Nanobody mutations at the surface of a DUF1007 family protein

A loop phenylalanine stood out in the binding site of the target, a DUF1007 family protein from Alcaligenaceae, because both CDR2 and CDR3 of the starting nanobody gathered around it. The site also included nonpolar side chains on helices and more polar stretches near each end of the chain. All structures were computed, and the binding outcomes were calculated from their interfaces rather than measured.

Target sequence: MPTRFLAGRRRPSLAGLFGAACLCLALRPAPAQAHPHAWIDVRSTVVLSPGGAFTAIREQWLFDELYSAAVMDGMAGDSPSGKASAQDFAAMAIENLGPYDYFTKISAGGHAVRLGQATEFTGAMQGGKLLLSFTAPLAEPVDPAARPVSYAIYDPSYFIRMMHRPEQPPAIEGAAGRACRLRVVPPDPSPEDVARAYALDRGAQAEEDLGDLFAERVHIQCE

Starting nanobody, 122 residues: EVQLLESGGGLVQPGGSLRLSCAASGFTFGIFAMSWVRQAPGKGPEWVSGIIINGGSLFYADSVKGRFTISRDNSKNTLYLQMNSLRAEDTAVYYCAKTPFLSPPSSLKGYRGQGTLVTVSS

In silico complex, binder last:
């Protein structure tokens, strides 16, 4: 028996709905100052010795178009000739990244493994994007069969987002007589971590390792 | 050799304005994020403001947000800080800083100049 709805109370014509929509729009950040501010597509290759030790890592960094254009303009403006090459960028980048282990964090048995000086570095332009390629030796080779070995390539400040493309997963070179494979563990940041990264006022967070929350981790598993 | 030369400091009354300049040389200015750091007498360094290489993103400490404006001119290798509505607590030596490559402009770890003194007093 019949529906007694207070129909007069369900009018959606209240100014509150319009005011709520305006409030939601006002809460949206107008200037997008959120992290990350640039993007690098990473490609990495684990280099194994004939004995199966992890001895070096080969990396390619493909910078986004906007960052690449800004870098090349900045280098050209500082050059006496008004010119700069992608190889000039590579040389400068390698020199400046060395003290930070090229943003490459290697762990063996729970201990950090440092990198030596990169070799055979090159710079190129690929469709308006700077491509940095280099090989860095481990300061000490490690045996993935003897202890857990993993690495992550990321910017600790999360100013630069660094990730492998799905179609270009990490690779192994030199797996002489040993079964080795790579397992990529994607990042699993909380919704709060994501919101913090996108809305963060940078003043209080300069020293925090924010980038670790969003980093892929590659585990080297050998039998 | 990296050189950062700050100028434009001085004595100003509360509510006044100053514009700081930083002339940079000895490095490729346009590919480094830059910042202003200040140090009040008897206190540790405080990050004030930063700017990324493309000039598109500007960052401010809460204490100066809305009053200070950072800018850069890569054709002149110069960094600027426009300081408005100055307060007594803004009194400090202001340093221009070159941050490390690919590092955020909020870092206190950058190479910095000799500084320029700003005194806000009645």

Numbering ran sequentially along each chain and followed no antibody scheme. Each candidate was built on the best design so far, the incumbent, and compared with it.

Bearing p.Ser57Gln in CDR2 and p.Phe101Val in CDR3, the first candidate was predicted to bind far less strongly than the starting design. Binder Ser57 had hydrogen-bonded to target His37, while Phe101 lay against target Phe89, Ala93, Asn96 and Leu97. Valine was perhaps too short to cover that helical patch, but no reliable pose emerged, and either mutation could have been responsible. Neither was kept.

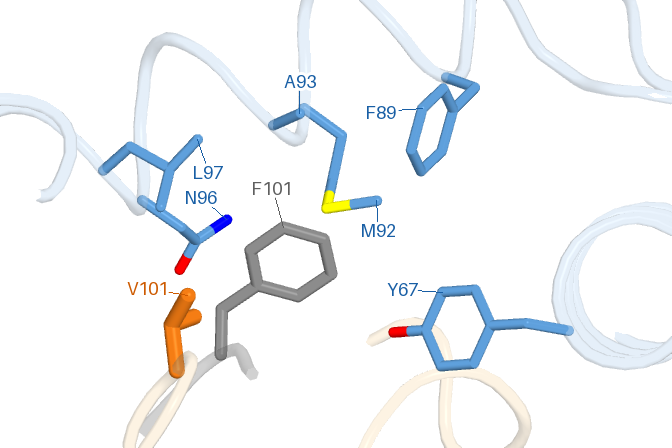
Mutation p.Phe101Val laid onto the earlier pose, with the old side chain gray, the new one orange, and target residues including Phe89, Ala93 and Leu97 blue. Throughout, dashed lines are the polar contacts of just the one model drawn; some don't hold up in repeat predictions, and the text doesn't count them.

Against the incumbent, the candidate with p.Phe59Tyr in CDR2 and p.Ser106Arg in CDR3 lost heavily on predicted affinity. Binder Phe59 had rested on target His37 and Phe159, whereas Ser106 only grazed target Arg202 and Ala206. The mutations added a hydroxyl and a long, charged side chain, but without a dependable pose the cause remained unclear. The pair was discarded.

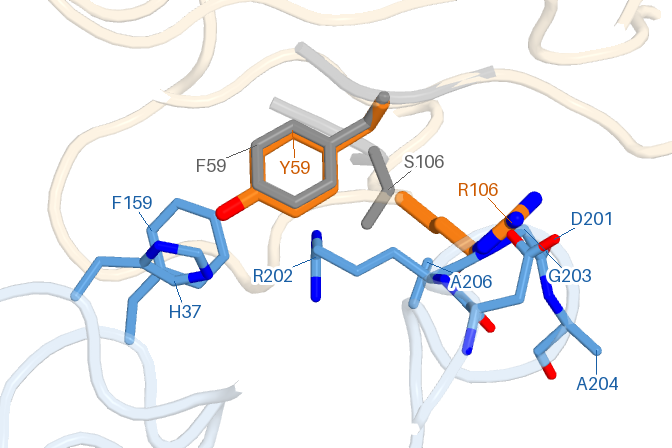
Mutations p.Phe59Tyr and p.Ser106Arg laid onto the earlier pose, near target His37, Phe159, Arg202 and Ala206.

In silico, affinity with p.Ile53Leu in CDR2 and p.Ser106Gln in CDR3 declined relative to the incumbent. Binder Ile53 had packed against helical target residues Tyr67 and Ala70. Leucine, equal in size but branched farther from the backbone, may have fitted less well, although the complex could not be modelled with confidence and the glutamine's effect was unknown. The starting design stayed.

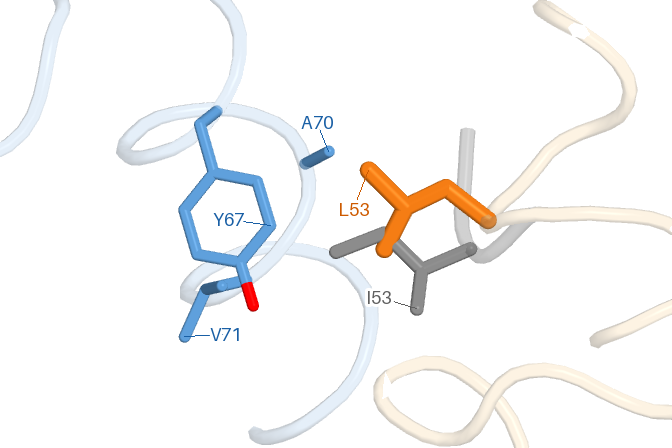
Mutation p.Ile53Leu laid onto the earlier pose, beside target Tyr67, Ala70 and Val71.

The binder bearing p.Phe32Tyr in CDR1 and p.Pro104Asn in CDR3 was expected to stick to the target far better than the incumbent. Binder Phe32 had only brushed target Asn96, whereas Tyr32 hydrogen-bonded to it. Binder Asn104 preserved proline's packing on target Ser157 and Phe159 while adding hydrogen bonds to target His35 and Ser157, the latter involving the backbones of both partners. Unlike proline, asparagine offered a backbone NH and a polar side chain, which plausibly suited this loop. Elsewhere, binder Lys65 bonded to the backbone of target Arg202, and binder Leu102 reached target Leu97. Both mutations were carried forward.

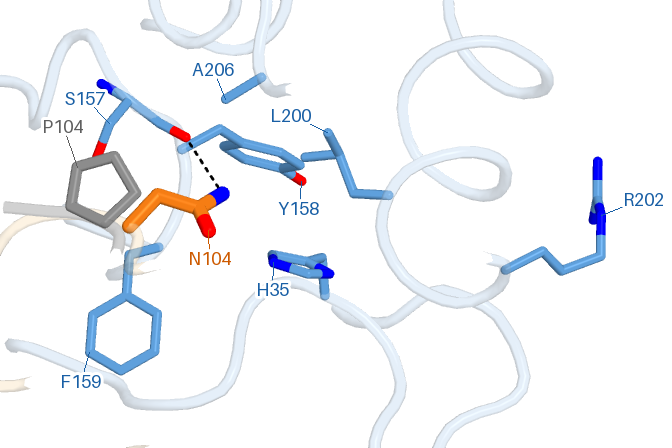
Mutation p.Pro104Asn among target His35, Ser157 and Phe159.

With p.Phe101Leu and p.Leu102Gly in CDR3, the binder was predicted to bind far less avidly. Binder Leu102 had nestled among target Phe63, Tyr67, Leu97, Phe103 and Ile160. Removing that side chain while shrinking its neighbour probably left a hydrophobic pocket unfilled, though there was no trustworthy pose to confirm this. The incumbent stood.

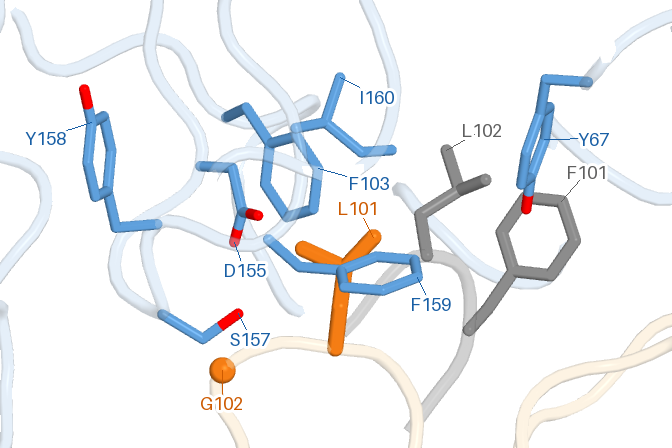
Mutations p.Phe101Leu and p.Leu102Gly laid onto the earlier pose, with target Tyr67, Phe103 and Ile160.

The binder bearing p.Ser103Met and p.Ser106Arg, both in CDR3, outperformed the incumbent in the calculations. Binder Ser103 had scarcely met target Ser157 and Phe159, but methionine packed against target Tyr100, Phe103 and Ser157. Binder Arg106 retained serine's backbone-to-backbone hydrogen bond with target Ala206, lay along target Leu200 and Gln205, and bonded to the Leu200 backbone. The longer side chains apparently reached surface that serine could not. Arg106 had also appeared in an earlier losing pair, so its partner mutation or the surrounding sequence presumably mattered. This candidate became the incumbent.

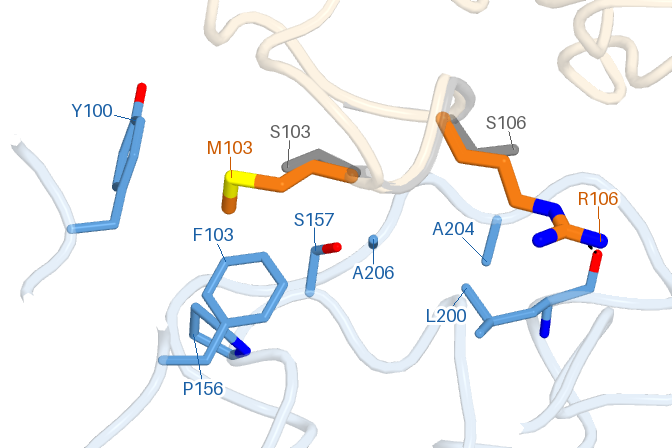
Mutations p.Ser103Met and p.Ser106Arg with target Tyr100, Phe103, Ser157, Leu200 and Ala206.

Bearing p.Gly30Gln and p.Tyr32Asp in CDR1, the binder was computed to bind much less strongly. Binder Gly30 had skimmed target Gly74, while Gln30 packed on target Gly74, Gly77 and Asp78 and bonded to Asp78 through its backbone. However, binder Asp32 lost tyrosine's hydrogen bond to target Asn96, and binder Thr28 let go of Asp78. New contacts, including a hydrogen bond from binder Asn54 to target Asp73, seemingly could not compensate. Both mutations were dropped.

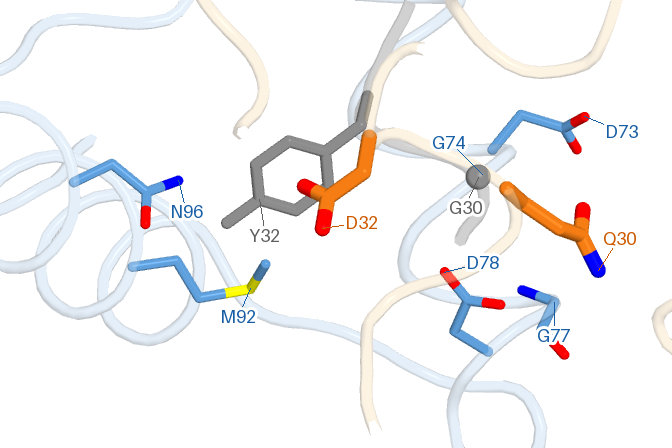
Mutations p.Gly30Gln and p.Tyr32Asp near target Gly74, Gly77, Asp78 and Asn96.

Against the incumbent, the candidate with p.Gly30Leu in CDR1 and p.Leu102Val in CDR3 lost by a wide margin on modelled affinity and was set aside. Its placement on the target was uncertain. Valine may have reached too little of the pocket around target Phe63 and Ile160, or the new leucine may have crowded CDR1 near target Gly74.

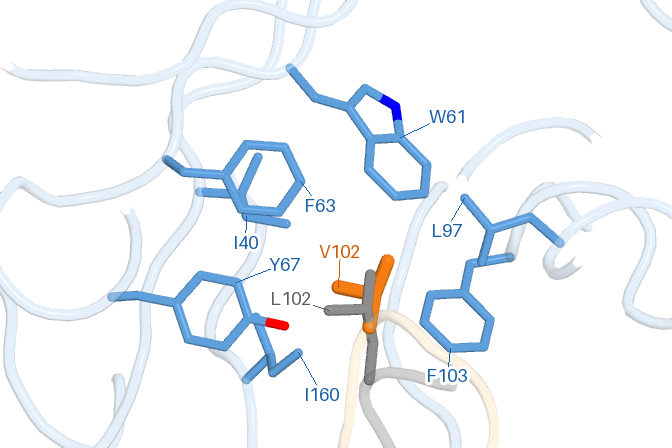
Mutation p.Leu102Val with target Phe63, Tyr67, Leu97, Phe103 and Ile160.

In silico, affinity with p.Phe27Ile in CDR1 and p.Phe101Leu in CDR3 fell sharply relative to the incumbent. Binder Ile27 gave up phenylalanine's faint contact with target Asp78. Binder Leu101 still touched target Phe89 and Met92 and made a backbone hydrogen bond to Asn96, but no longer packed on Ala93, Asn96 or Leu97. Binder Tyr32, Leu102 and Met103 also lost contacts, suggesting that the Phe101 ring had helped seat its neighbours, though Ile27 could have contributed. Neither mutation was retained.

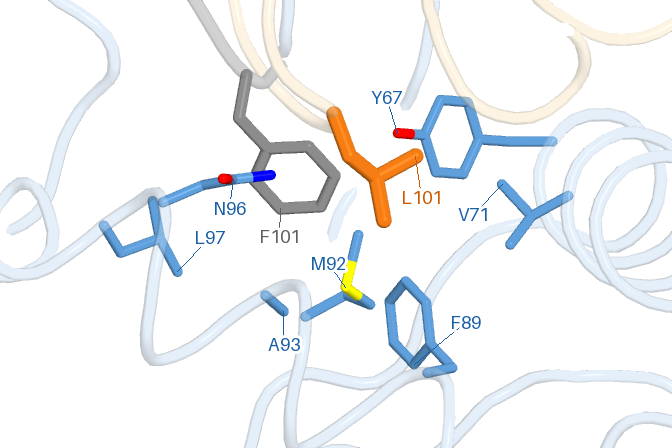
Mutation p.Phe101Leu facing target Phe89, Met92, Ala93, Asn96 and Leu97.

The binder bearing p.Phe29Leu in CDR1 and p.Leu102Ala in CDR3 was expected to stick far worse than the incumbent, which remained in place. No convincing pose was obtained. Binder Phe29 had made only glancing contact with target Asp78, although it might have supported its own loop. Alanine's methyl group seemed a poor substitute for leucine in the target's largely aromatic pocket.

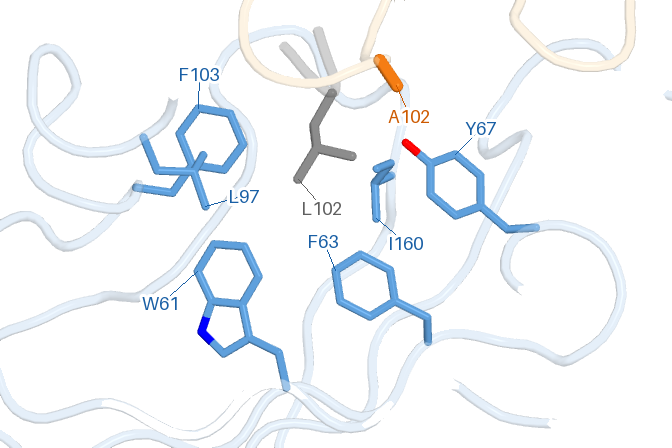
Mutation p.Leu102Ala with target Trp61, Phe63, Tyr67, Phe103 and Ile160.

With p.Ile31Trp in CDR1 and p.Asn54Tyr in CDR2, the binder was predicted to bind less avidly. Binder Ile31 had covered target Val71, Gly74, Met75 and Met92, whereas Trp31 lay on Ala91, Met92 and Glu95, its backbone bonding to Asn96. Binder residue 54 moved from target Ala70 to Val71, Gly74, Met75 and Asp78. The bulky rings appeared to rearrange the interface, separating binder Thr28 from target Asp78 and binder Ile53 from target Tyr67. The pair was rejected.

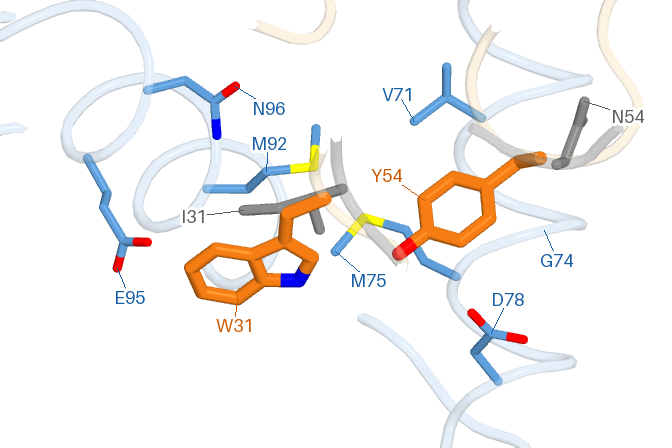
Mutations p.Ile31Trp and p.Asn54Tyr, with the old binder laid onto the new pose, near target Val71, Met75, Met92 and Glu95.

The binder bearing p.Tyr32Phe in CDR1 and p.Leu108Ala in CDR3 outperformed the incumbent in predicted binding. Restored to phenylalanine, binder residue 32 packed against target Asn96 in place of hydrogen-bonding to it, so that bond was evidently dispensable here. Binder Leu108 had hardly touched target Gln205, but Ala108 bonded to it through its backbone, perhaps because a smaller side chain allowed a closer approach. Both mutations entered the new incumbent, their separate contributions unresolved.

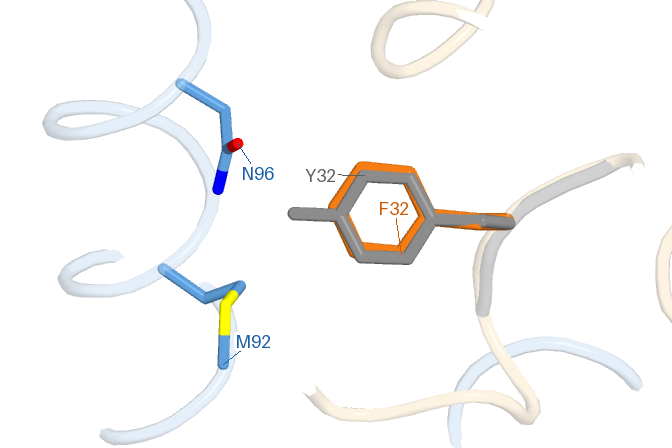
Mutation p.Tyr32Phe beside target Met92 and Asn96.

Bearing p.Phe32Asn in CDR1 and p.Arg106Met in CDR3, the binder was modelled as binding far less strongly. Binder Asn32 left target Asn96 and found no steady partner. Binder Met106 made only light contacts, forfeiting arginine's hydrogen bonds to target His35 and the backbones of Leu200 and Ala206. Length without arginine's hydrogen-bond donors was probably insufficient here. The incumbent was unchanged.

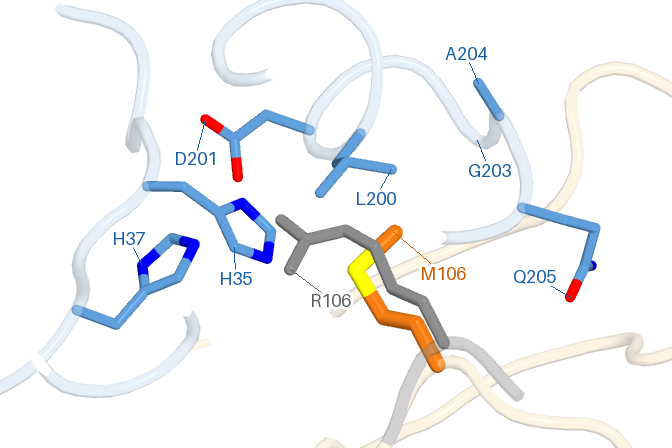
Mutation p.Arg106Met near target His35, Leu200 and Gln205.

Against the incumbent, the candidate with p.Phe32Val in CDR1 and p.Phe101Thr in CDR3 lost badly on computed affinity and went no further. Both binder rings had leaned on the target helix carrying Asn96. Short, branched replacements would likely have covered less of it, but the modelled complex was too uncertain to show their contacts.

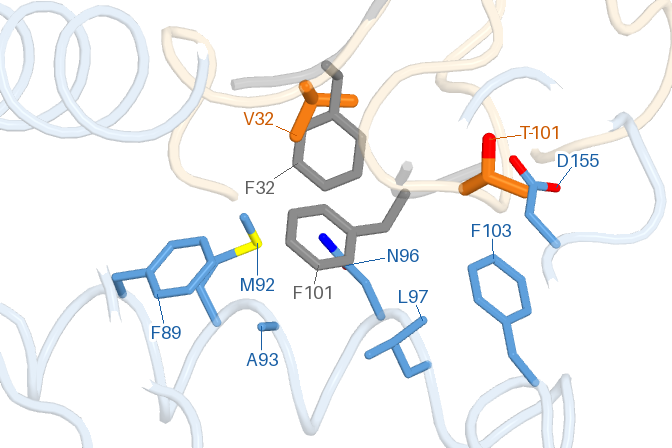
Mutations p.Phe32Val and p.Phe101Thr with target Phe89, Ala93, Asn96 and Leu97.

In silico, affinity with p.Leu102Ile and p.Asn104Phe in CDR3 declined steeply relative to the incumbent. Binder Ile102 kept target Phe63, Tyr67 and Ile160 but missed Phe103. Binder Phe104 packed only on target Phe159, losing asparagine's hydrogen bonds to Ser157, and binder Met103 parted from target Tyr100 and Ser157. Hydrophobicity alone apparently could not replace shape and polar pairing. Neither mutation was adopted.

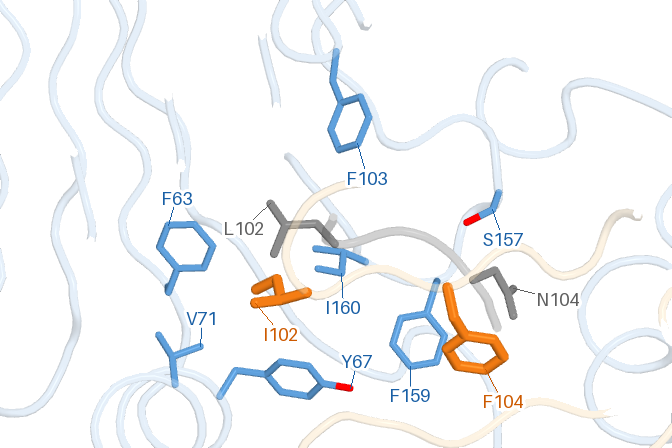
Mutations p.Leu102Ile and p.Asn104Phe among target Phe63, Tyr67, Phe103, Ser157 and Phe159.

The binder bearing p.Phe32Tyr in CDR1 and p.Arg106Pro in CDR3 was expected to stick much worse than the incumbent and was discarded. It yielded no reliable pose. Because earlier incumbents had accommodated Tyr32, proline seemed the likelier cause. It removed the side chain that had reached target His35 and Leu200, and may have distorted the binder backbone opposite target Ala206.

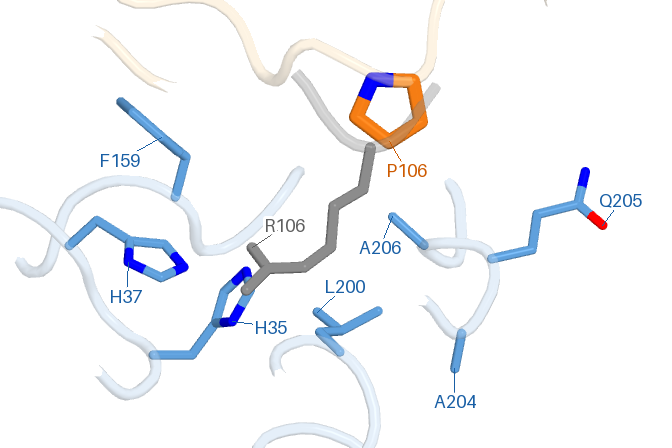
Mutation p.Arg106Pro with target His35, Leu200, Gln205 and Ala206.

With p.Gly30Thr in CDR1 and p.Phe59Ser in CDR2, the binder was predicted to bind much less avidly. Binder Thr30 packed on target Gly74 and bonded to its backbone, where glycine had made little contact. Neither residue at binder position 59 steadily touched the target, so local contacts did not explain the loss. An indirect shift was possible, since binder Asn54 left target Ala70, and binder Asn104 and Arg106 lost contacts with target Ala206. The incumbent held.

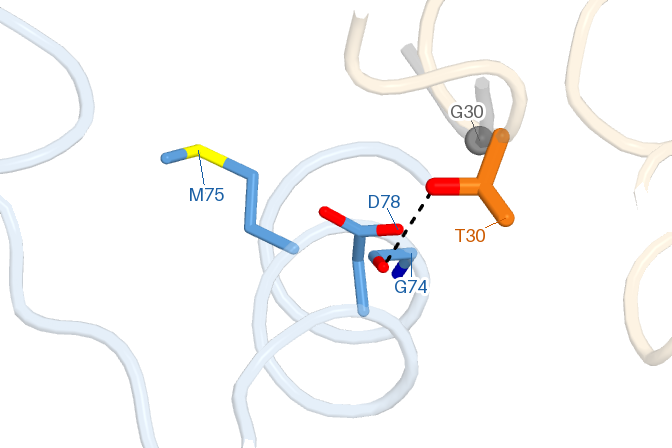
Mutation p.Gly30Thr beside target Gly74, Met75 and Asp78.

The best design overall carried p.Ser103Met, p.Pro104Asn, p.Ser106Arg and p.Leu108Ala, with position 32 back at its starting phenylalanine. It was predicted to bind far better than the starting design, and its interface was modelled with confidence.

Final nanobody: EVQLLESGGGLVQPGGSLRLSCAASGFTFGIFAMSWVRQAPGKGPEWVSGIIINGGSLFYADSVKGRFTISRDNSKNTLYLQMNSLRAEDTAVYYCAKTPFLMNPRSAKGYRGQGTLVTVSS

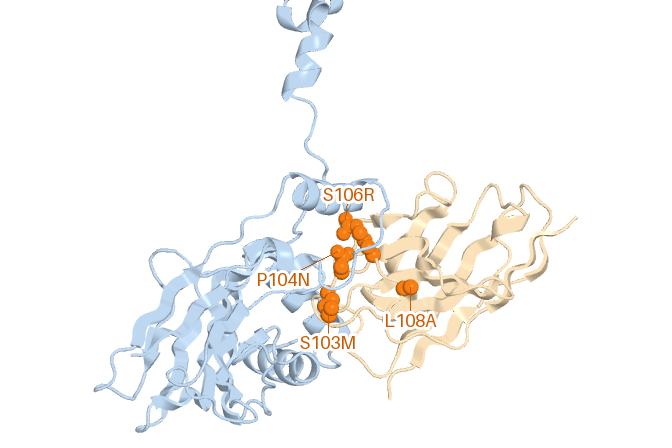
The whole final complex, with the target pale blue, the binder pale orange, and side chains that differ from the start as orange spheres.

Taken together, the predictions favored a CDR3 with a closely fitted hydrophobic segment followed by hydrogen-bonding residues. Binder Phe101 supplied a broad ring for the target helix from Phe89 to Leu97. Binder Leu102 filled the pocket of target Phe63, Tyr67, Phe103 and Ile160, and the flexible Met103 reached target Tyr100. Binder Asn104 paired with target Ser157 and joined binder Ile52 and Pro105 around target Phe159. A long hydrogen-bond donor, binder Arg106, and a small residue, Ala108, suited the target stretch from Leu200 to Ala206. Outside CDR3, the favored designs held binder Ile31 and Ile53 against the target's helices and an aromatic residue at position 32.

The predictions disfavored candidates that shrank or reshaped binder positions 101 and 102, replaced Asn104 or Arg106 with nonpolar residues, removed the ring at 32, or put bulky aromatics at 31 and 54. Those altering Gly30 or Phe59 also fared poorly, even when new contacts appeared. Because mutations always came in pairs, each preference remained an inference, best supported at Phe101 and Leu102, where several different replacements all accompanied large predicted losses.